# Reading a helical binder against an HPt domain, one substitution at a time

The most distinctive residue at this site is a histidine on a target helix: in HPt domains, a conserved histidine typically carries the phosphoryl group in signaling relays. The target is an HPt domain-containing protein from Agaricomycetes incertae sedis, and the binder is a 93-residue helical miniprotein. Everything here, structures and binding verdicts alike, comes from computation, not from the bench.

Target sequence: MFSQSKKKSPQRVPDMIDEETFNQIVELDEDDTHDFSYGMVKAYFTQARSTFDEMEQAFAAKNLLKLSDLGHFLKGSSAALGITRVQKSCERMQHYGKKWDEEAGSALTEEGAMKKIEPLLGKVKGEYGDAEKWLKGWYVDRGVKDED

Starting binder sequence: SSYRKILIRTFRFLIKVALEAGKIDDEEADEYIKKVERLLDESSLEESFDKVIDLLTKIAKEYPDEEIDHYVNLLKIQVEFMKEKYERRKKRQ

Predicted complex (target, then binder):
């Protein structure tokens, strides 16, 4: 899943943000303050941070069903704003929480699912951090300040 | 005020999502827009934040759909931020 066989060297595709999806939100801004789009982006930051906290708690409790629900929830929010890497990792979380390995096409034991989720939780938080930096930079570059 | 404009745009965005998902038709979309406009005209701005959140929630319940649910969750948080910002500015006066 992380690589495709290609005839020439794979070009690094900037797939962290699906800009077509993100620009659809930006197009709803009335002016260059970007109050609407940045409002949605900041709502996502709050939602994501809360969701990661809940995922940590669910992981510590070995609550696979909760991990699946949290993965499904954040997957959709990430898709809504075009936050592609977080979206893909959350989809994996969703399936592993159901004790299913989509790429292998096979079931997992509870212990197997936990072993898959542990590194994934670290990975998705890193991907979120990269997306947060990119998004904040997008608004800073356009002169938007994070003021009350 | 600018809050009224943003609240209307917030609601119009969700209605557009529902329309594109085929959950409502153009007439229903127009009725919802008129409803939120009337609701905002009849309410104080402070009341409007909660009423818009309630209406967003009602749409998600009336038209079950994964995409609608995800946008509603984000939009509710955004409206809550607008309410908090409004309340802070009001206290400074």
């Amino acid at each position: 899943m992380f690589s495709q066989s290609k005839k020439k060297s794979p070009q690094r595709v900037p797939d962290m943000i699906d800009e077509e999806t993100f620009n659809q939100i930006v197009e709803l801004d009335e002016d260059d303050t970007h109050d609407f789009s940045y409002g949605m982006v900041k709502a996502y930051f709050t939602q994501a941070r809360s969701t990661f906290d809940e995922m940590e708690q669910a992981f510590a409790a070995k609550n696979l069903l909760k991990l699946s629900d949290l993965g499904h929830f954040l997957k959709g929010s990430s898709a809504a704003l075009g936050i592609t890497r977080v979206q893909k990792s959350c989809e994996r979380m969703q399936h592993y929480g159901k004790k299913w390995d989509e790429e292998a096409g096979s079931a997992l034991t509870e212990e197997g699912a936990m072993k898959k989720i542990e590194p994934l939780l670290g990975k998705v938080k890193g991907e979120y951090g990269d997306a947060e930096k990119w998004l904040k930079g997008w608004y800073v570059d356009r002169g938007v300040k994070d003021e009350d | 005020s600018s809050y009224r404009k943003i609240l209307i745009r917030t609601f119009r965005f969700l209605i557009k999502v529902a329309l594109e998902a085929g959950k409502i038709d153009d007439e229903e979309a127009d009725e919802y827009i008129k409803k939120v406009e009337r609701l905002l005209d009849e309410s104080s701005l402070e009341e409007s934040f909660d009423k818009v959140i309630d209406l967003l929630t009602k749409i998600a319940k009336e038209y079950p759909d994964e995409e609608i649910d995800h946008y509603v969750n984000l939009l509710k948080i955004q409206v809550e931020f607008m309410k908090e910002k409004y309340e802070r500015r009001k206290k400074r006066q």

The histidine is H72 of the target, and the binder's E66 hydrogen-bonds to it. Two binder helices do most of the work. On helix 1, F13 lies against the target's I25, L28 and F36, while R9 forms a salt bridge with the target's E30. On helix 4, Y71, L74, L75 and Q78 surround the target's M40, and H70 sits by F73 and G76. Each round alters the current template, which is replaced only when a variant is predicted to bind better.

## 1. L75→R

L75→R leaves the binder a much weaker one, by prediction. In the template, L75 sits on helix 4 against the target's F36 and M40, both nonpolar. The model finds no reliable placement for R75, so its new contacts can't be read. A likely reason for the drop is that a charged side chain is poorly suited to this greasy spot. The template stays as it was.

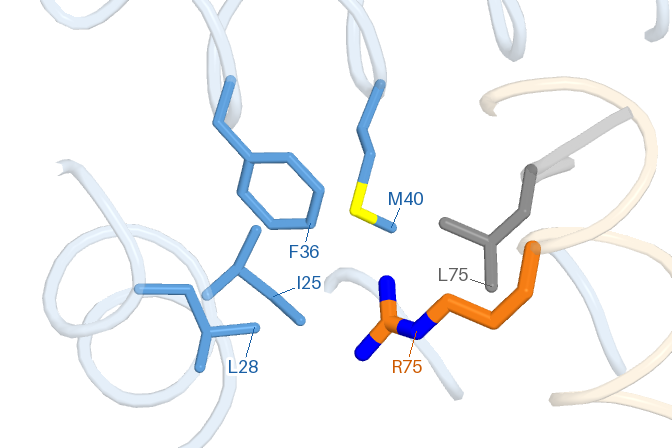
Close-up of L75→R, with the old side chain gray, the new one orange and the target's I25, L28, F36 and M40 in blue. Throughout, dashed lines are the polar contacts of just the one model drawn; the description keeps to bonds found in a majority of the models.

## 2. R9→F, N73→H and L74→S

Looking at R9→F, N73→H and L74→S together, the predicted binding verdict is strongly unfavorable. R9 on helix 1 gives up a salt bridge with the target's E30. On helix 4, L74 had been nestled among M40, Y44 and S77, and N73 only grazed Q47 and F73. The variant's placement is too uncertain to show what replaces these contacts. Losing a charge pair and shrinking a nonpolar side chain could both hurt, but the round can't divide the blame. The template is unchanged.

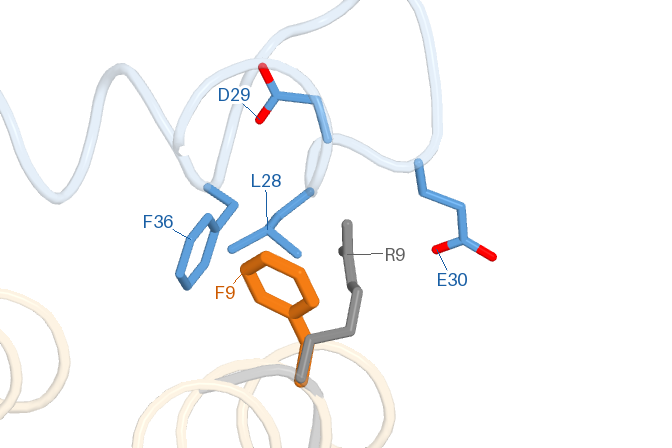
Close-up of R9→F, with the variant laid onto the earlier design's placement and the target's L28, D29, E30 and F36 drawn.

## 3. L75→V

In the L75→V variant, the binder's hold on the target is predicted to be weaker. V75 still touches the target's M40 but no longer reaches F36, although the binder's T10 picks up a contact with F36 from helix 1. Valine is nonpolar like leucine but smaller, so it probably fills this position less well. The original template goes forward again.

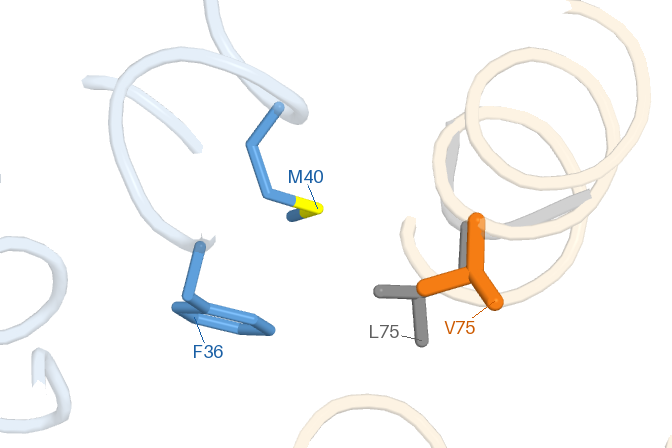
Close-up of L75→V beside the target's F36 and M40.

## 4. T10→W, E66→T and Y71→M

The trio T10→W, E66→T and Y71→M leaves a much weaker binder, according to the model. In the template, T10 on helix 1 only brushes the target's F36. On helix 4, E66 hydrogen-bonds to H72, while Y71 lies against M40 and A80 and its side chain hydrogen-bonds to A80's backbone. None of the new side chains is placed dependably. Threonine and methionine can't simply stand in for the lost acidic and aromatic groups, though which change matters most is unknown. The template holds.

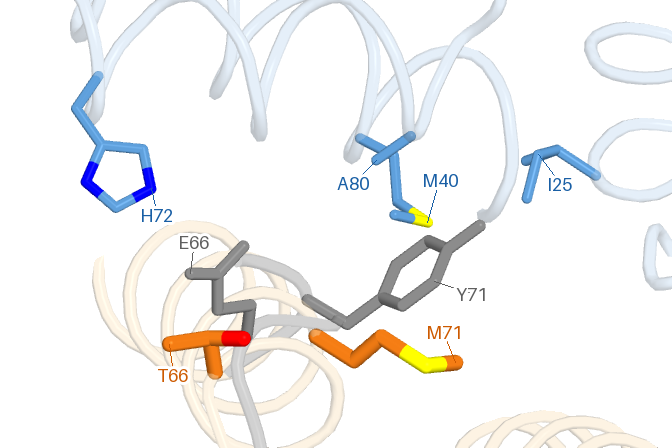
Close-up of Y71→M and E66→T, with the variant laid onto the earlier design's placement and the target's I25, M40, H72 and A80 drawn.

## 5. I6→L

Looking at I6→L, the predicted binding verdict is favorable. Residue 6 is on helix 1, where isoleucine comes only marginally close to the target's D35. L6 settles against both D35 and F36, and on helix 4 the binder's L74 gains contacts with Q47 and L81. Leucine is the same size as isoleucine but branches differently, which may let it meet F36 better. This variant becomes the new template.

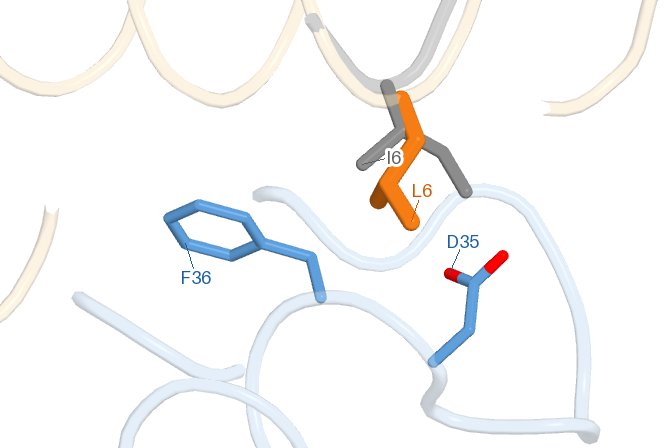
Close-up of I6→L with the target's D35 and F36.

## 6. E66→H, H70→N and N73→L

In the variant carrying E66→H, H70→N and N73→L, the binder's hold on the target is predicted to be much weaker. All three positions lie on helix 4. H66 keeps no lasting contact with the target, N70 still rests on G76 as H70 did, and L73 exchanges glancing contacts with Q47 and F73 for one with G76. Elsewhere, Y71 loses M40 and its hydrogen bond to A80's backbone, while L74 gains A80 and I77 gains F73. The disturbance around Y71 may contribute, but the three changes can't be separated. The template with L6 is retained.

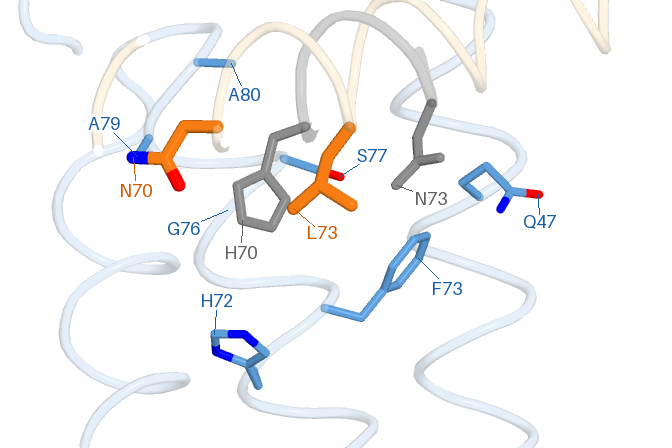
Close-up of H70→N and N73→L, with the target's Q47, H72, F73, G76, S77, A79 and A80 drawn.

## 7. L75→M

L75→M leaves an equally good binder, by prediction. M75 keeps the helix 4 contact with the target's M40 but loses F36. F13 also loses M40, and Q78 loses F36. Methionine is nonpolar and close to leucine in size, which plausibly explains why the position tolerates it despite these losses. The template keeps L75.

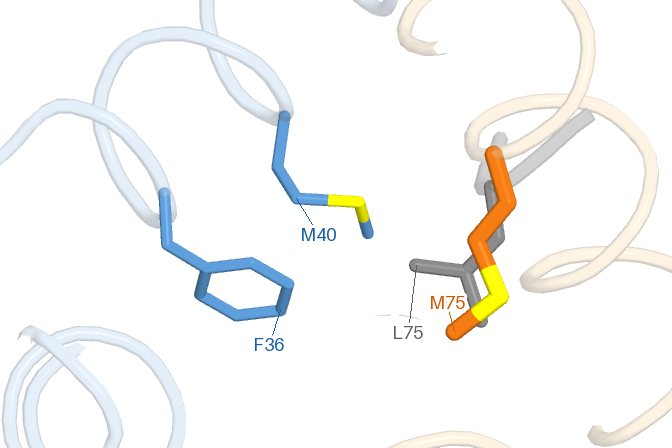
Close-up of L75→M beside the target's F36 and M40.

## 8. Q78→F

Looking at Q78→F, the predicted binding verdict is favorable. On helix 4, Q78 touches the target's F36, G39 and M40, and its side chain hydrogen-bonds to F36's backbone. F78 gives up that hydrogen bond but keeps all three neighbors. A larger, nonpolar aromatic ring probably suits F36 and M40 better than a polar amide does. There are costs elsewhere, including R9's salt bridge with D35, yet the prediction still improves. F78 joins L6 in the new template.

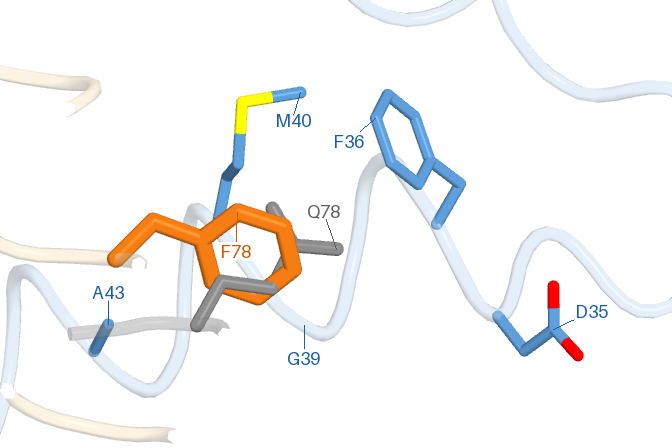
Close-up of Q78→F, with the target's D35, F36, G39, M40 and A43 drawn.

## 9. R9→Q, F13→L and H70→Y

In the variant with R9→Q, F13→L and H70→Y, the binder's hold on the target is predicted to be stronger. On helix 1, Q9 gives up the salt bridge with E30 but keeps a side-chain hydrogen bond to L28's backbone and contact with F36. L13 holds on to I25 and L28 and adds F36 and M40. On helix 4, Y70 keeps G76 and A79 and gains K75. The broader nonpolar contact of L13 and the larger ring of Y70 are both plausible contributors, but neither is tested alone. All three changes enter the template.

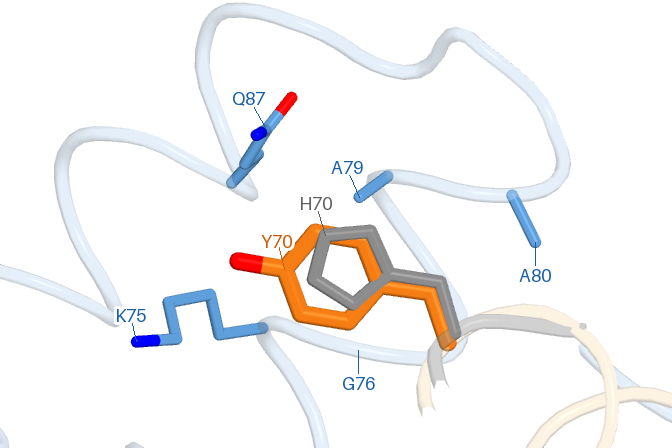
Close-up of H70→Y, with the target's K75, G76, A79, A80 and Q87 drawn.

## 10. Q9→Y

Q9→Y leaves a weaker binder, by prediction. On helix 1, Q9 uses its side chain to hydrogen-bond to the target's L28 backbone while lying against F36. Y9 keeps F36 and gains E30, but the hydrogen bond to L28 disappears. Losing that polar contact probably outweighs the extra aromatic bulk. The template keeps Q9.

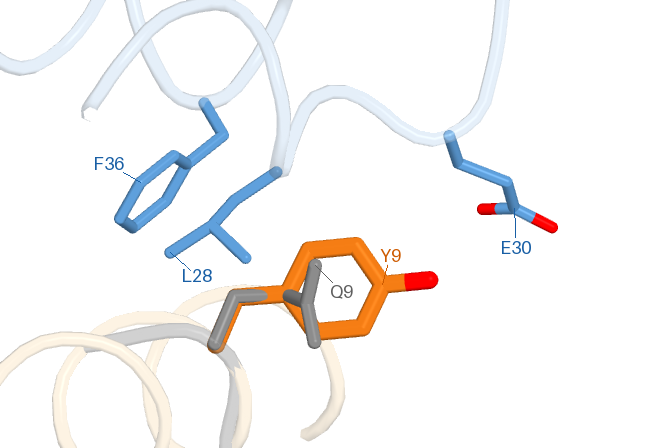
Close-up of Q9→Y, with the target's L28, E30 and F36 drawn.

## 11. N73→Y

Looking at N73→Y, the predicted binding verdict is neutral. N73 on helix 4 touches the target's F73, and its side chain hydrogen-bonds to F73's backbone. Y73 loses that bond but spreads over F73, G76 and S77. The wider contact may offset the lost polar one. The template stays with N73.

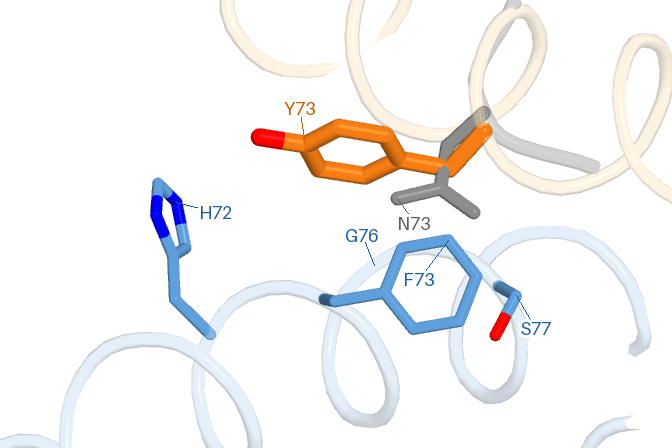
Close-up of N73→Y, with the target's H72, F73, G76 and S77 drawn.

## 12. L13→K, N73→F and L74→Y

In the variant with L13→K, N73→F and L74→Y, the binder's hold on the target is predicted to be much weaker. On helix 1, K13 still meets I25 and L28 but loses F36 and M40. On helix 4, F73 keeps the target's F73 without the backbone hydrogen bond, while Y74 adds Y44 and a hydrogen bond to M40's backbone. L75 also loses M40. A charge at position 13, among nonpolar neighbors, is a plausible liability, though the other two changes may share the blame. The template is kept.

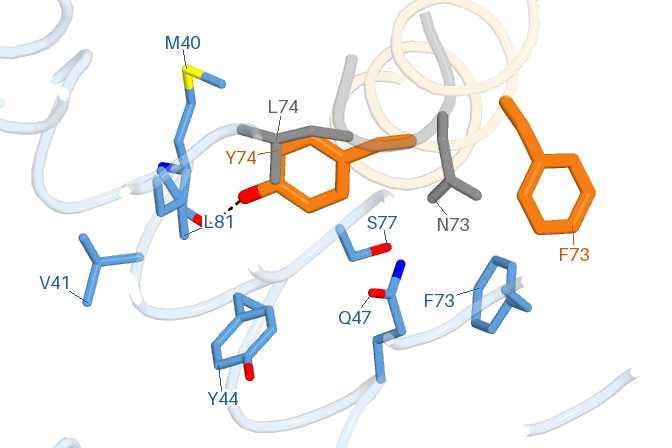
Close-up of L74→Y and N73→F, with the target's M40, V41, Y44, Q47, F73, S77 and L81 drawn.

## 13. E20→K

E20→K leaves an equally good binder, as far as the model can tell. Residue 20 is on helix 1, where glutamate hydrogen-bonds to the target's Q24. K20 makes the same link despite its opposite charge, probably because Q24 is polar but uncharged. The template retains E20.

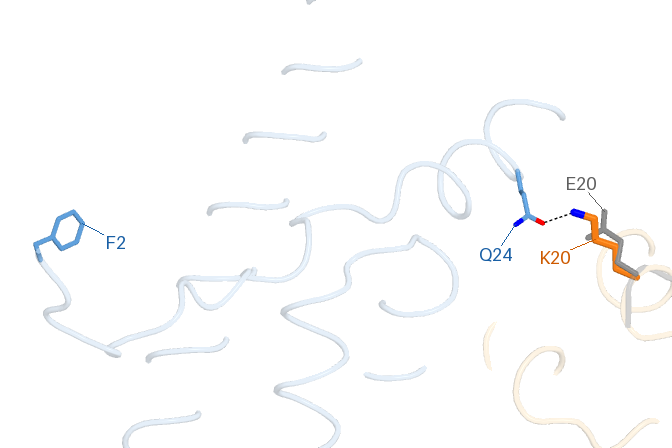
Close-up of E20→K beside the target's F2 and Q24.

## 14. K16→L

Looking at K16→L, the predicted binding verdict is neutral. K16, also on helix 1, forms a salt bridge with the target's E27 and a side-chain hydrogen bond to Q24's backbone. L16 replaces both with simple contact against Q24. These polar links seem to add little to the prediction, though the contacts don't show why. K16 stays in the template.

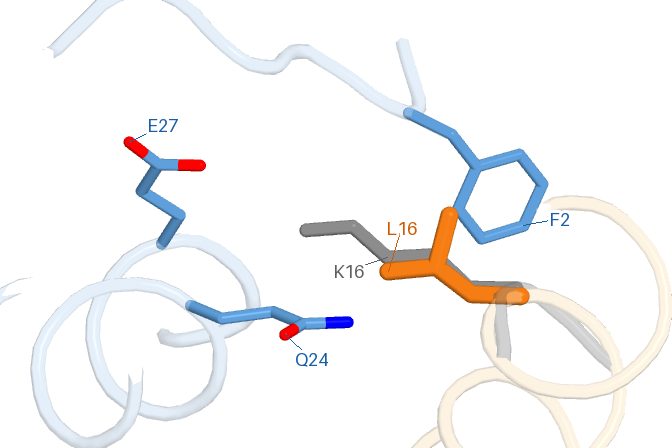
Close-up of K16→L, with the target's F2, Q24 and E27 drawn.

## 15. T10→A

In the T10→A variant, the binder's hold on the target is predicted to be unchanged. On helix 1, both threonine and alanine come only slightly within reach of F36. With so little contact at stake, trimming the side chain probably costs little. The template keeps T10.

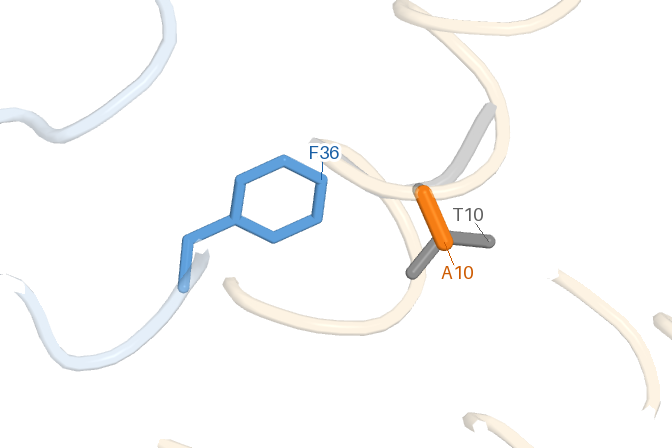
Close-up of T10→A beside the target's F36.

## 16. L40→V

L40→V leaves an equally good binder, by prediction. This residue is on helix 2, away from the interface, and neither version holds a steady contact with the target. A modest change in nonpolar size here would be expected to matter little for binding. The template is not replaced.

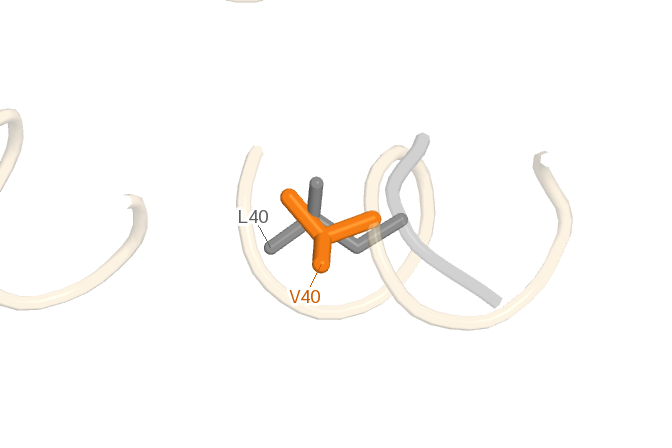
Close-up of L40→V, where no target residue is close enough to be drawn.

## The final design

The best design overall is the one from round 9, predicted to bind far better than the starting binder. It carries I6→L, R9→Q, F13→L, H70→Y and Q78→F.

Final binder sequence: SSYRKLLIQTFRLLIKVALEAGKIDDEEADEYIKKVERLLDESSLEESFDKVIDLLTKIAKEYPDEEIDYYVNLLKIFVEFMKEKYERRKKRQ

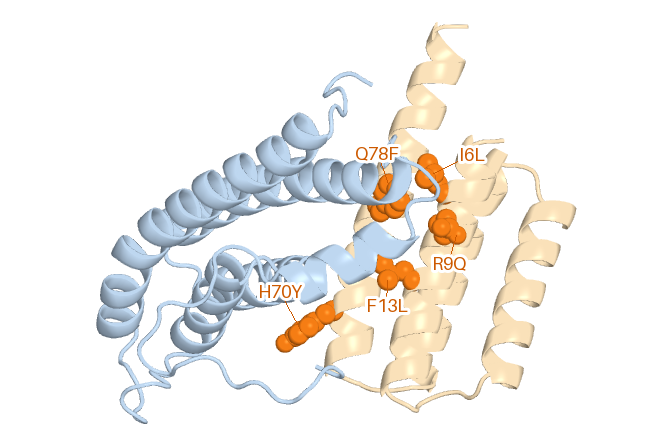
The whole final complex, with the target pale blue, the binder pale orange and the side chains that differ from the start shown as orange spheres.

## What this target wants from a binder

The predictions favor a nonpolar core around the target's F36 and M40. Position 75 wants a leucine or a methionine: valine is predicted to be weaker, and arginine much weaker. Position 78 favors phenylalanine over glutamine, and position 6 favors leucine over isoleucine. Leucine at 13 belongs to a successful combination, while lysine there appears only in a failed one, so keeping that position nonpolar is sensible but not proven.

At position 9, glutamine is a better choice than tyrosine, probably for its hydrogen bond to the L28 backbone. Near G76 and A79, tyrosine at 70 looks promising, although it was never tested alone. Y71 and L74 are best left in place, since their replacements appear only in failed combinations.

Other positions are more forgiving. Asparagine and tyrosine do equally well at 73, and single changes at 10, 16 and 20 make little predicted difference. Position 40 lies outside the interface. The clearest thing to avoid is a charge at position 75, facing F36 and M40; a side chain too small to fill that spot is the next.